# Designing a minibinder against precorrin methylase

The target is precorrin methylase from Rhodobacterales, possibly a single domain of it.

Target sequence: MEGGLPCGAMECHAMIIAGFGYRKNVQFESLQDVYQSLCDHHRLALQDFFGVATHVDKAQNPALQSLSKHLNLSIIAVPQSEIDLQNTQSHSPLSLQHYNTGSLSEAAALAAAGENSYLLGHRMVSKDGLATCALAKGEK

Starting binder: QFVDRFYDSLSSAQRSRLRNYYRERPARALRFAYRLARFMMPGQSREESERAARRALERLARQ

All structures and binding effects described here are computed predictions, not measurements.

## Helix 2 and the loop leading into it

Round 1: What does Ser11Thr/Tyr21Val do to the starting binder?

Result: Predicted affinity falls sharply. In the loop, Thr11 keeps serine's hydrogen bond to the target's Asn72 backbone and adds packing against Leu73 and Ser74. On helix 2, Val21 still touches target Met15, as tyrosine does. These contacts do not explain the drop.

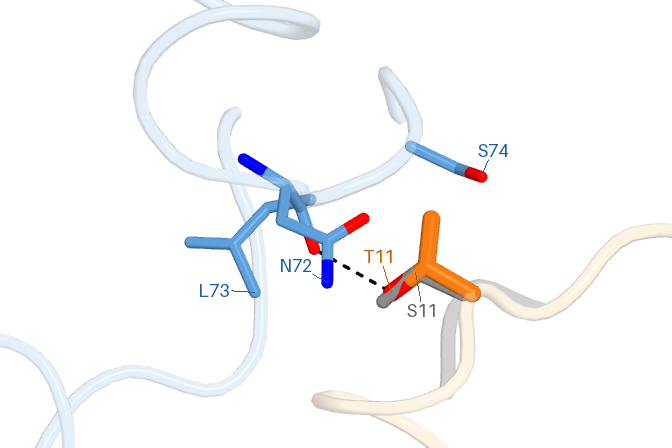
Ser11Thr beside Asn72, Leu73 and Ser74, with the old side chain gray, the new one orange and target residues blue. Dashes in these pictures mark polar contacts in a single prediction; the description keeps to bonds found in a majority of the models.

Round 2: How does the binder respond to Gln14Glu/Leu18Glu on helix 2?

Result: The modelled interface deteriorates badly, leaving no reliable binding position. Gln14 originally hydrogen bonds with target Phe50 and Ser74 and packs against both and Leu73, while Leu18 only grazes Phe50. Two negative charges beside this largely hydrophobic patch are probably costly to shield from water.

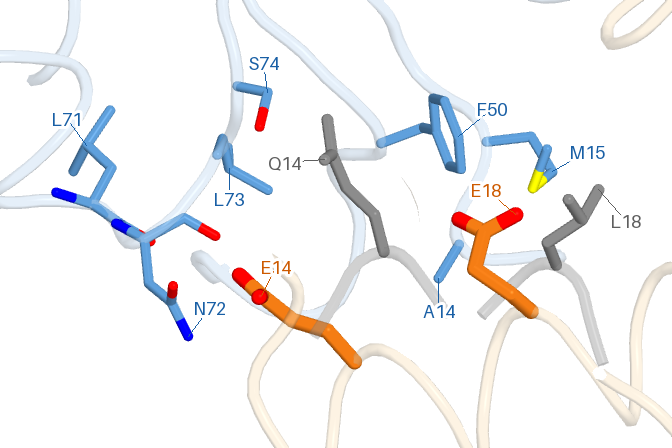
Gln14Glu/Leu18Glu overlaid on the earlier pose, near target Phe50, Leu73 and Ser74.

## Position 35 on helix 3, with other substitutions

Round 3: What comes of Tyr21Phe/Arg35Tyr?

Result: The pair is expected to reduce affinity greatly, and the binder cannot be placed with confidence. Arg35 forms a salt bridge with target Glu82, hydrogen bonds to the Ala111 backbone and rests on Gly114. Tyrosine cannot supply that charge, though the hydroxyl removed from Tyr21, near target Met15, may also matter.

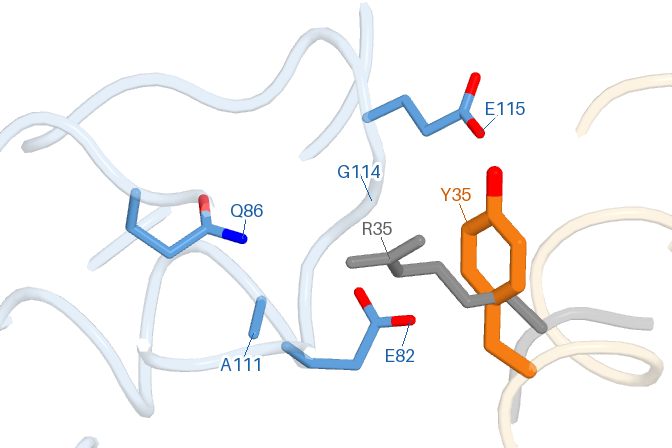
Arg35Tyr overlaid on the earlier pose, near target Glu82, Ala111 and Gly114.

Round 4: How does Leu18Tyr/Arg35Pro fare?

Result: It is computed to be highly unfavorable, with no dependable docking. Proline offers none of arginine's hydrogen bonds and tends to distort helices. Tyr18 meanwhile adds bulk where leucine just brushes target Phe50, so either substitution could be responsible.

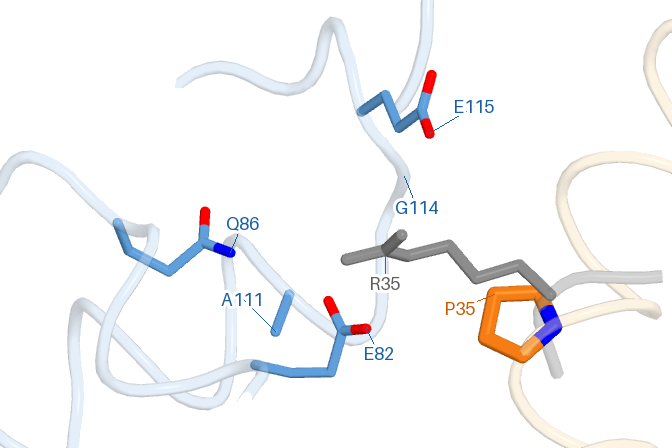
Arg35Pro overlaid on the earlier pose, beside target Glu82, Ala111 and Gly114.

Round 5: What happens with Arg35Asn/Leu36Val?

Result: Predicted affinity rises, and both substitutions enter the best design so far. Asn35 gives up the salt bridge with target Glu82 but hydrogen bonds to the backbones of both Ala111 and Ala112. Val36 keeps leucine's contact with target Phe50 and loses Ile76. Elsewhere, binder Leu10 reaches Phe50, and binder Tyr21 and Arg25 reach target His13. Shorter side chains may let the helix settle better, but neither can be credited alone.

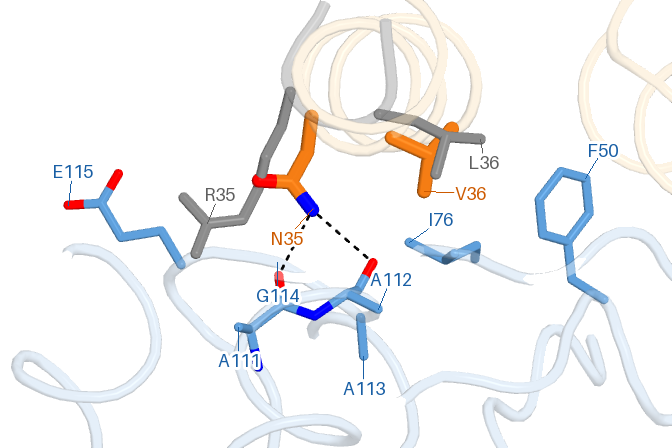
Arg35Asn/Leu36Val with target Phe50, Ile76, Ala111 and Ala112.

## The target backbone around Gln47

Round 6: Starting from that design, what does Arg17Lys do?

Result: This single substitution is predicted to impair binding severely, and the pose becomes uncertain. From helix 2, Arg17 hydrogen bonds to the backbones of target Gln47 and Phe49 and packs on Gln47. Lysine retains the charge, which suggests that arginine's reach and its broad array of hydrogen bond donors are what count.

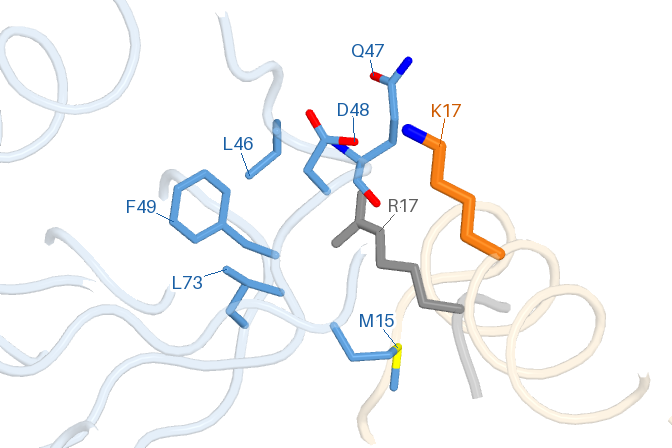
Arg17Lys overlaid on the earlier pose, near target Leu46, Gln47 and Phe49.

Round 7: What is the effect of Arg17Val/Tyr21Val?

Result: Predicted affinity drops steeply, with no trustworthy pose. Valine's side chain cannot make Arg17's hydrogen bonds, and it offers less surface than Tyr21, which lies against target His13 and Met15. Given round 6, losing arginine may be enough.

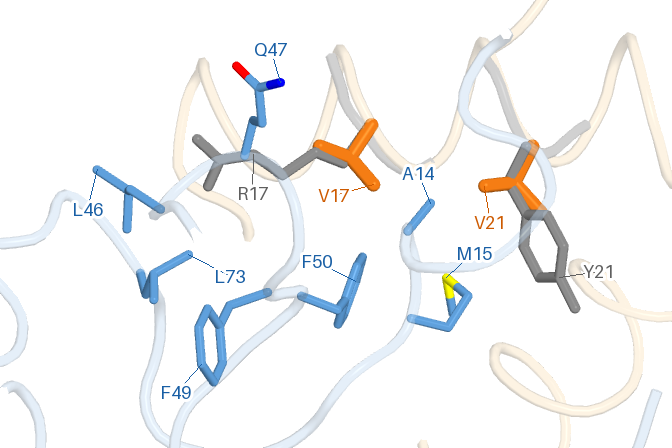
Arg17Val/Tyr21Val with target Met15, Gln47, Phe49 and Phe50.

Round 8: Where does Arg17Tyr/Asn35Arg lead?

Result: The modelled interface deteriorates greatly, and the binder's placement is unresolved. Tyrosine's lone hydroxyl is probably a poor stand-in for Arg17's multiple donors. The pair also removes the amide of Asn35 that bonds to target Ala111 and Ala112, so two backbone-binding sites change at once.

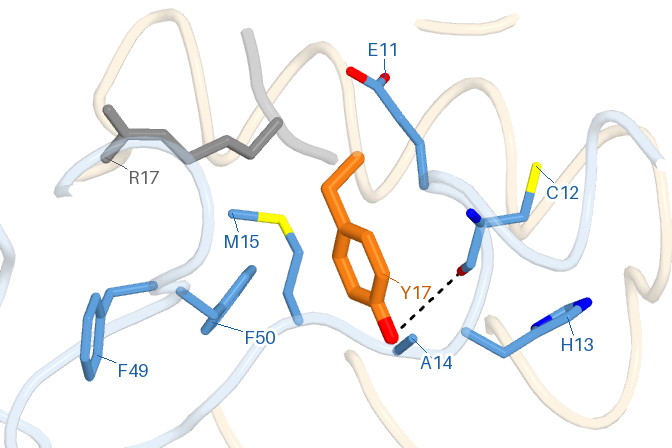
Arg17Tyr with target His13, Met15, Phe49 and Phe50.

## The edge near the target's Glu11

Round 9: What does reversing a charge with Glu24Lys do?

Result: Predicted affinity is essentially unchanged, so Glu24 stays. On helix 2, Glu24 sits near the like-charged target Glu11 but hydrogen bonds to and packs on target His13. Lys24 makes a salt bridge with Glu11 instead, while its own His13 contacts and that of binder Arg25 disappear. The gains and losses appear to cancel.

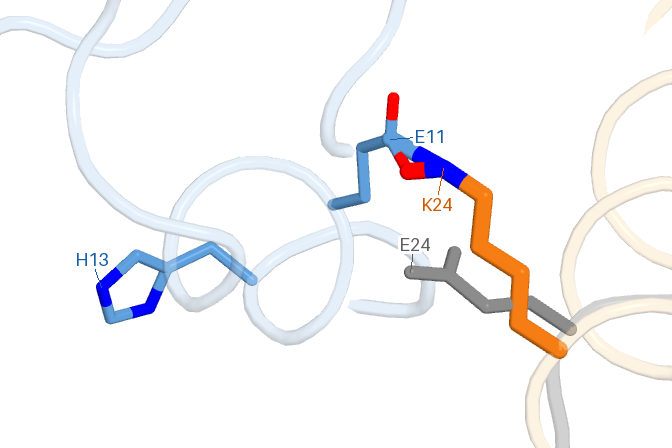
Glu24Lys beside target Glu11 and His13.

## The patch around the target's Ile76

Round 10: How does helix 3 respond to Arg38Lys/Phe39Arg?

Result: The combination is computed to be strongly unfavorable and yields no convincing pose. Before the change, Arg38 pairs with target Glu82, and Phe39 packs among Ile76, Pro79, Glu82, Ala111 and Ala112. Lysine could in principle keep the salt bridge, but arginine brings a charge into a mostly nonpolar site.

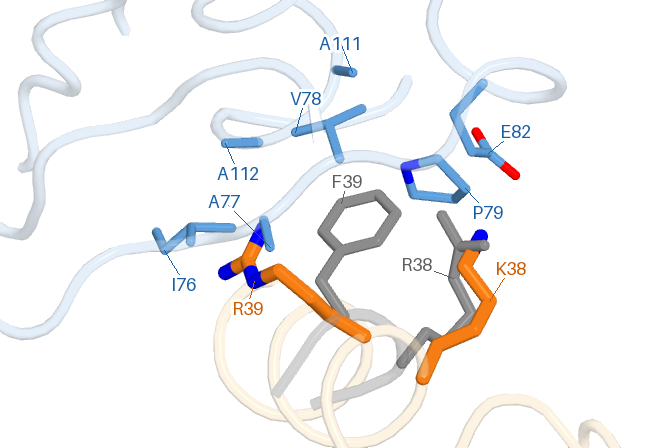
Arg38Lys/Phe39Arg overlaid on the earlier pose, near target Ile76, Pro79 and Glu82.

Round 11: And Phe39Arg by itself?

Result: Predicted affinity again falls sharply, without a reliable pose. Replacing the ring is therefore sufficient for a large loss, probably because arginine cannot reproduce its hydrophobic packing, even with target Glu82 nearby. The effect of Arg38Lys alone remains unknown.

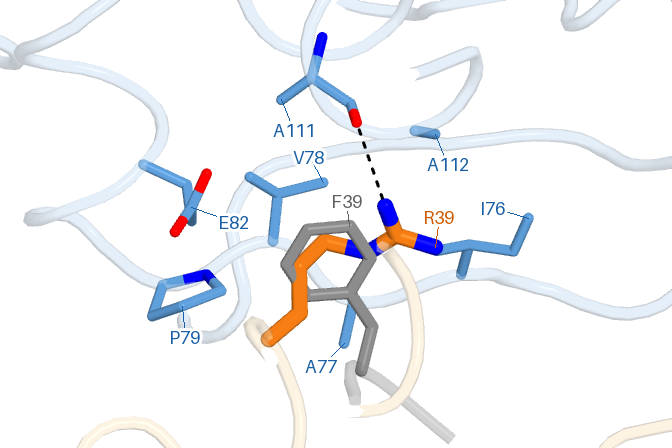
Phe39Arg among target Ile76, Pro79, Glu82, Ala111 and Ala112.

## The target's stretch from Asn72 to Ser74

Round 12: What does Ser9Asn do on helix 1?

Result: It is expected to reduce affinity. The backbone hydrogen bond from position 9 shifts from target Ser74 to Asn72. Binder Phe6 and Gln14 gain some packing, but Ser11 loses its bond to Asn72, and Gln14 loses bonds to Phe50 and Ser74. The larger side chain seems to unsettle this network.

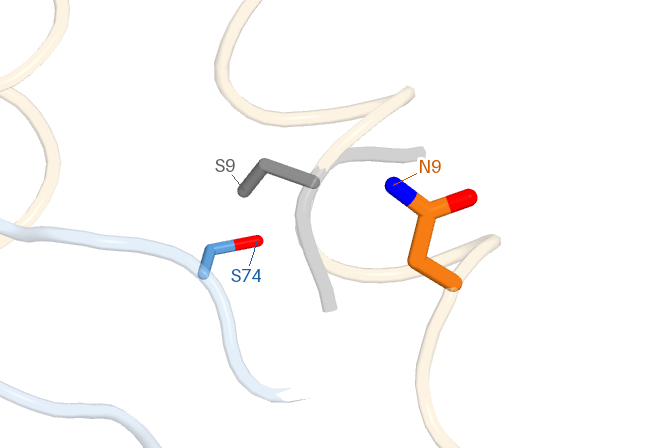
Ser9Asn near target Ser74, with the old binder overlaid on the new pose.

Round 13: How does Gln14Ile/Glu24His compare?

Result: The modelled interface deteriorates. Ile14 packs on target Phe50 and Leu73 but lacks glutamine's hydrogen bonds and its contact with Ser74. His24 has no lasting partner, whereas glutamate engages target His13. Binder Ser11 gains a backbone bond to Ser74 as Ser9 loses one, and the cost cannot be assigned to either substitution.

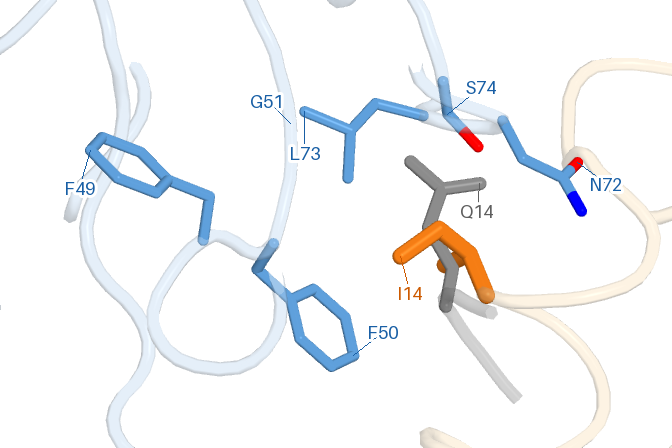
Gln14Ile with target Phe50, Leu73 and Ser74.

Round 14: What follows from Ser12Asp/Asn35Arg?

Result: The pair is predicted to impair binding heavily, leaving the docking in doubt. Aspartate puts a charge where Ser12, on helix 2, hydrogen bonds to target Asn72, and arginine replaces the amide that engages Ala111 and Ala112. As in round 8, arginine returns alongside another substitution, so its own cost is unclear.

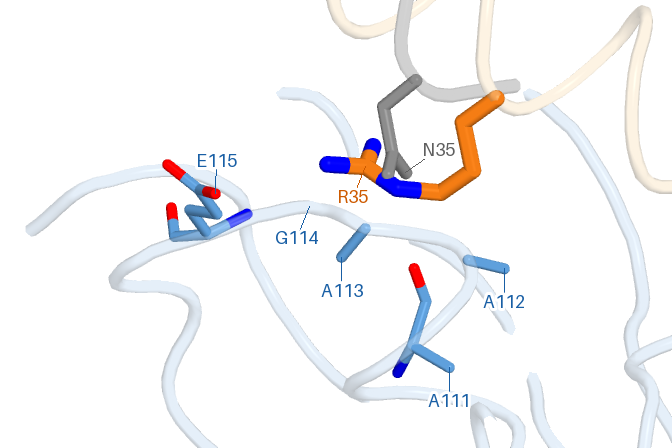
Asn35Arg beside target Ala111, Ala112 and Gly114.

## Around the target's Phe50

Round 15: What does Phe32Leu/Asn35Val do to helix 3?

Result: Predicted affinity falls a long way. Leu32 touches target Met15 and Phe50, as phenylalanine does. Val35 packs on Ala112 and Gly114 but lacks asparagine's backbone hydrogen bonds, and binder Tyr21 and Arg25 lose target His13. The missing bonds are a plausible cause, though the smaller residue at 32 may contribute.

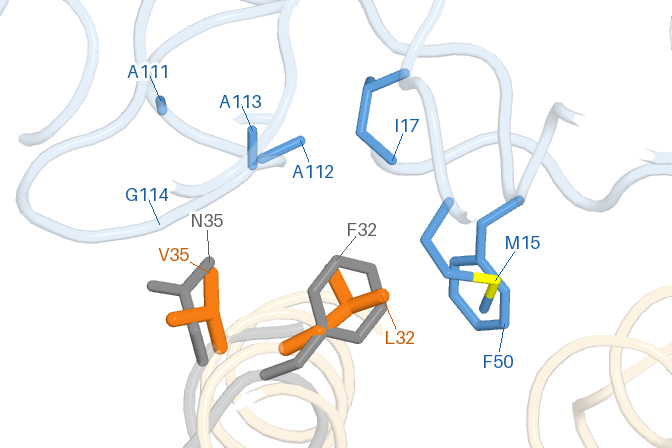
Phe32Leu/Asn35Val with target Met15, Phe50, Ala112 and Gly114.

Round 16: What is the effect of Gln14Met?

Result: The modelled interface improves, and Met14 joins the best design so far. Methionine forgoes glutamine's hydrogen bonds but keeps its packing on target Phe50, Leu73 and Ser74. Binder Ser11 gains a backbone bond to Ser74 and Arg17 gains one to Leu46, while Leu10 and Arg25 lose their contacts. A flexible, unbranched, nonpolar chain seems to suit this site, reaching Ser74 where isoleucine does not.

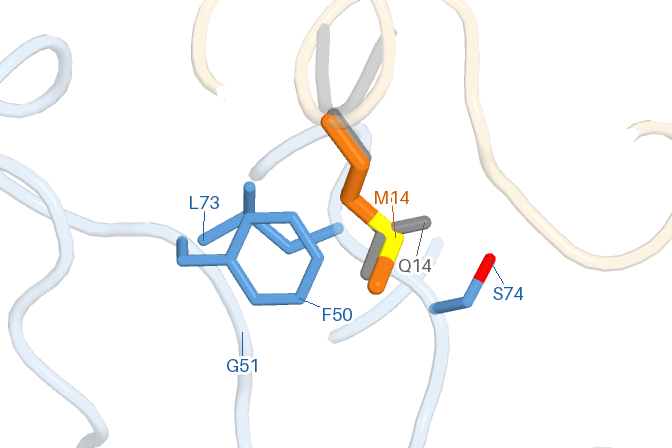
Gln14Met against target Phe50, Leu73 and Ser74.

## Along helix 3 and over to helix 1

Round 17: With Met14 in place, how does Arg31Tyr/Met40Phe fare?

Result: It is expected to reduce affinity substantially. Tyr31 only skims target Glu115 and Glu139, losing arginine's salt bridge to the latter, and Phe40 packs on Ser74 instead of methionine's partner, Ile76. Binder Arg28 also loses its Glu139 salt bridge, and Asn35 its bond to Ala111. Weaker charge pairing probably contributes.

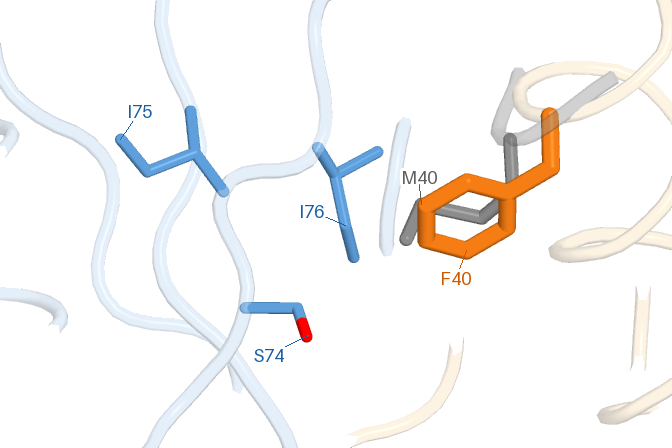
Met40Phe beside target Ser74, Ile75 and Ile76.

Round 18: What comes of Val36Thr/Phe39Trp?

Result: This pair is computed to be very unfavorable. Thr36 still meets target Phe50, though it brings a hydroxyl to a nonpolar contact. Trp39 retains Ile76, Pro79 and Glu82 but loses phenylalanine's contacts with Val78, Ala111 and Ala112. The larger ring may fit less deeply, but it is not tested alone.

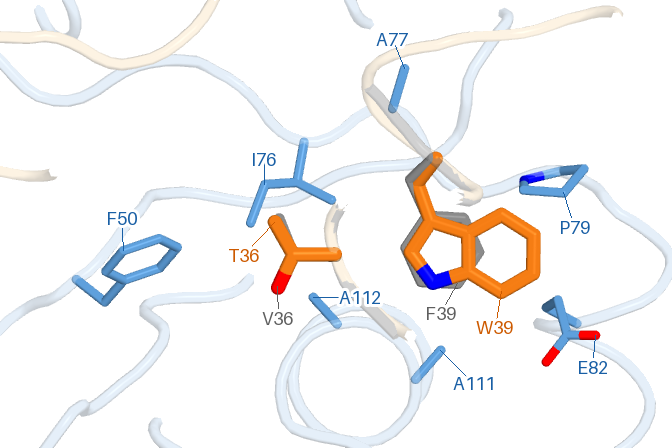
Val36Thr/Phe39Trp with target Phe50, Ile76, Pro79 and Ala112.

Round 19: What does Ser9His do?

Result: Predicted affinity falls. His9 keeps the backbone hydrogen bond to target Ser74, but binder Ser11 loses its own, and Arg28 loses its salt bridge with Glu139. As with asparagine, a bigger residue here appears to disturb contacts elsewhere.

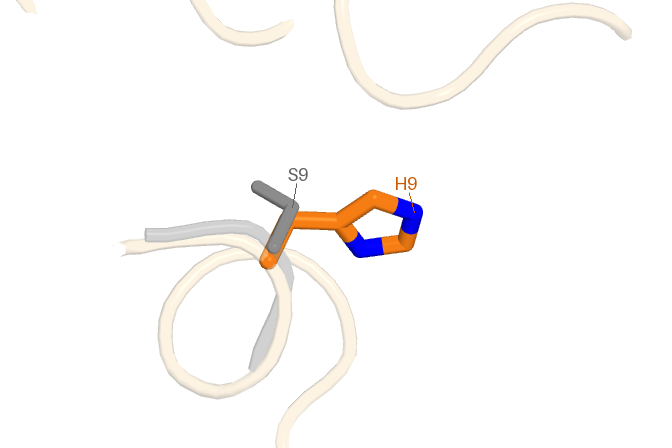
Ser9His, with no target residue close enough to be drawn.

## What the target wants

The best design overall comes from round 16 and carries Gln14Met/Arg35Asn/Leu36Val. Its predicted affinity is far above the starting binder's, and its interface is modelled with confidence.

Final binder: QFVDRFYDSLSSAMRSRLRNYYRERPARALRFAYNVARFMMPGQSREESERAARRALERLARQ

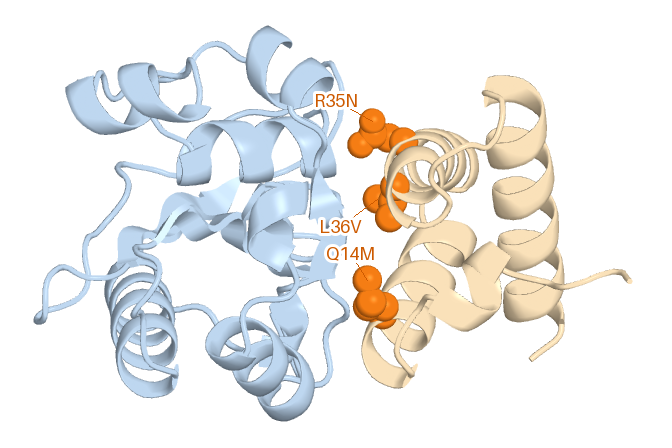
The whole final complex, with the target pale blue, the binder pale orange and side chains that differ from the start as orange spheres.

The predictions favor a nonpolar center, with binder Met14, Phe32 and Val36 on target Phe50, and binder Phe39 and Met40 on Ile76. Around it they favor polar groups that engage the target backbone: Arg17 at Leu46, Gln47 and Phe49, Asn35 at Ala111 and Ala112, and small serines at binder positions 9, 11 and 12 along Asn72 to Ser74. Binder Tyr21 covers target Met15, Arg28 and Arg31 pair with Glu139, and Arg38 pairs with Glu82.

Single substitutions give the clearest guidance: methionine over glutamine at 14, arginine over lysine at 17, phenylalanine over arginine at 39 and serine over larger residues at 9, with either charge tolerated at 24. Paired substitutions suggest, less firmly, avoiding acids beside target Phe50, tryptophan at binder position 39, and replacements that remove the backbone hydrogen bonds at 35 or the salt bridge at 31.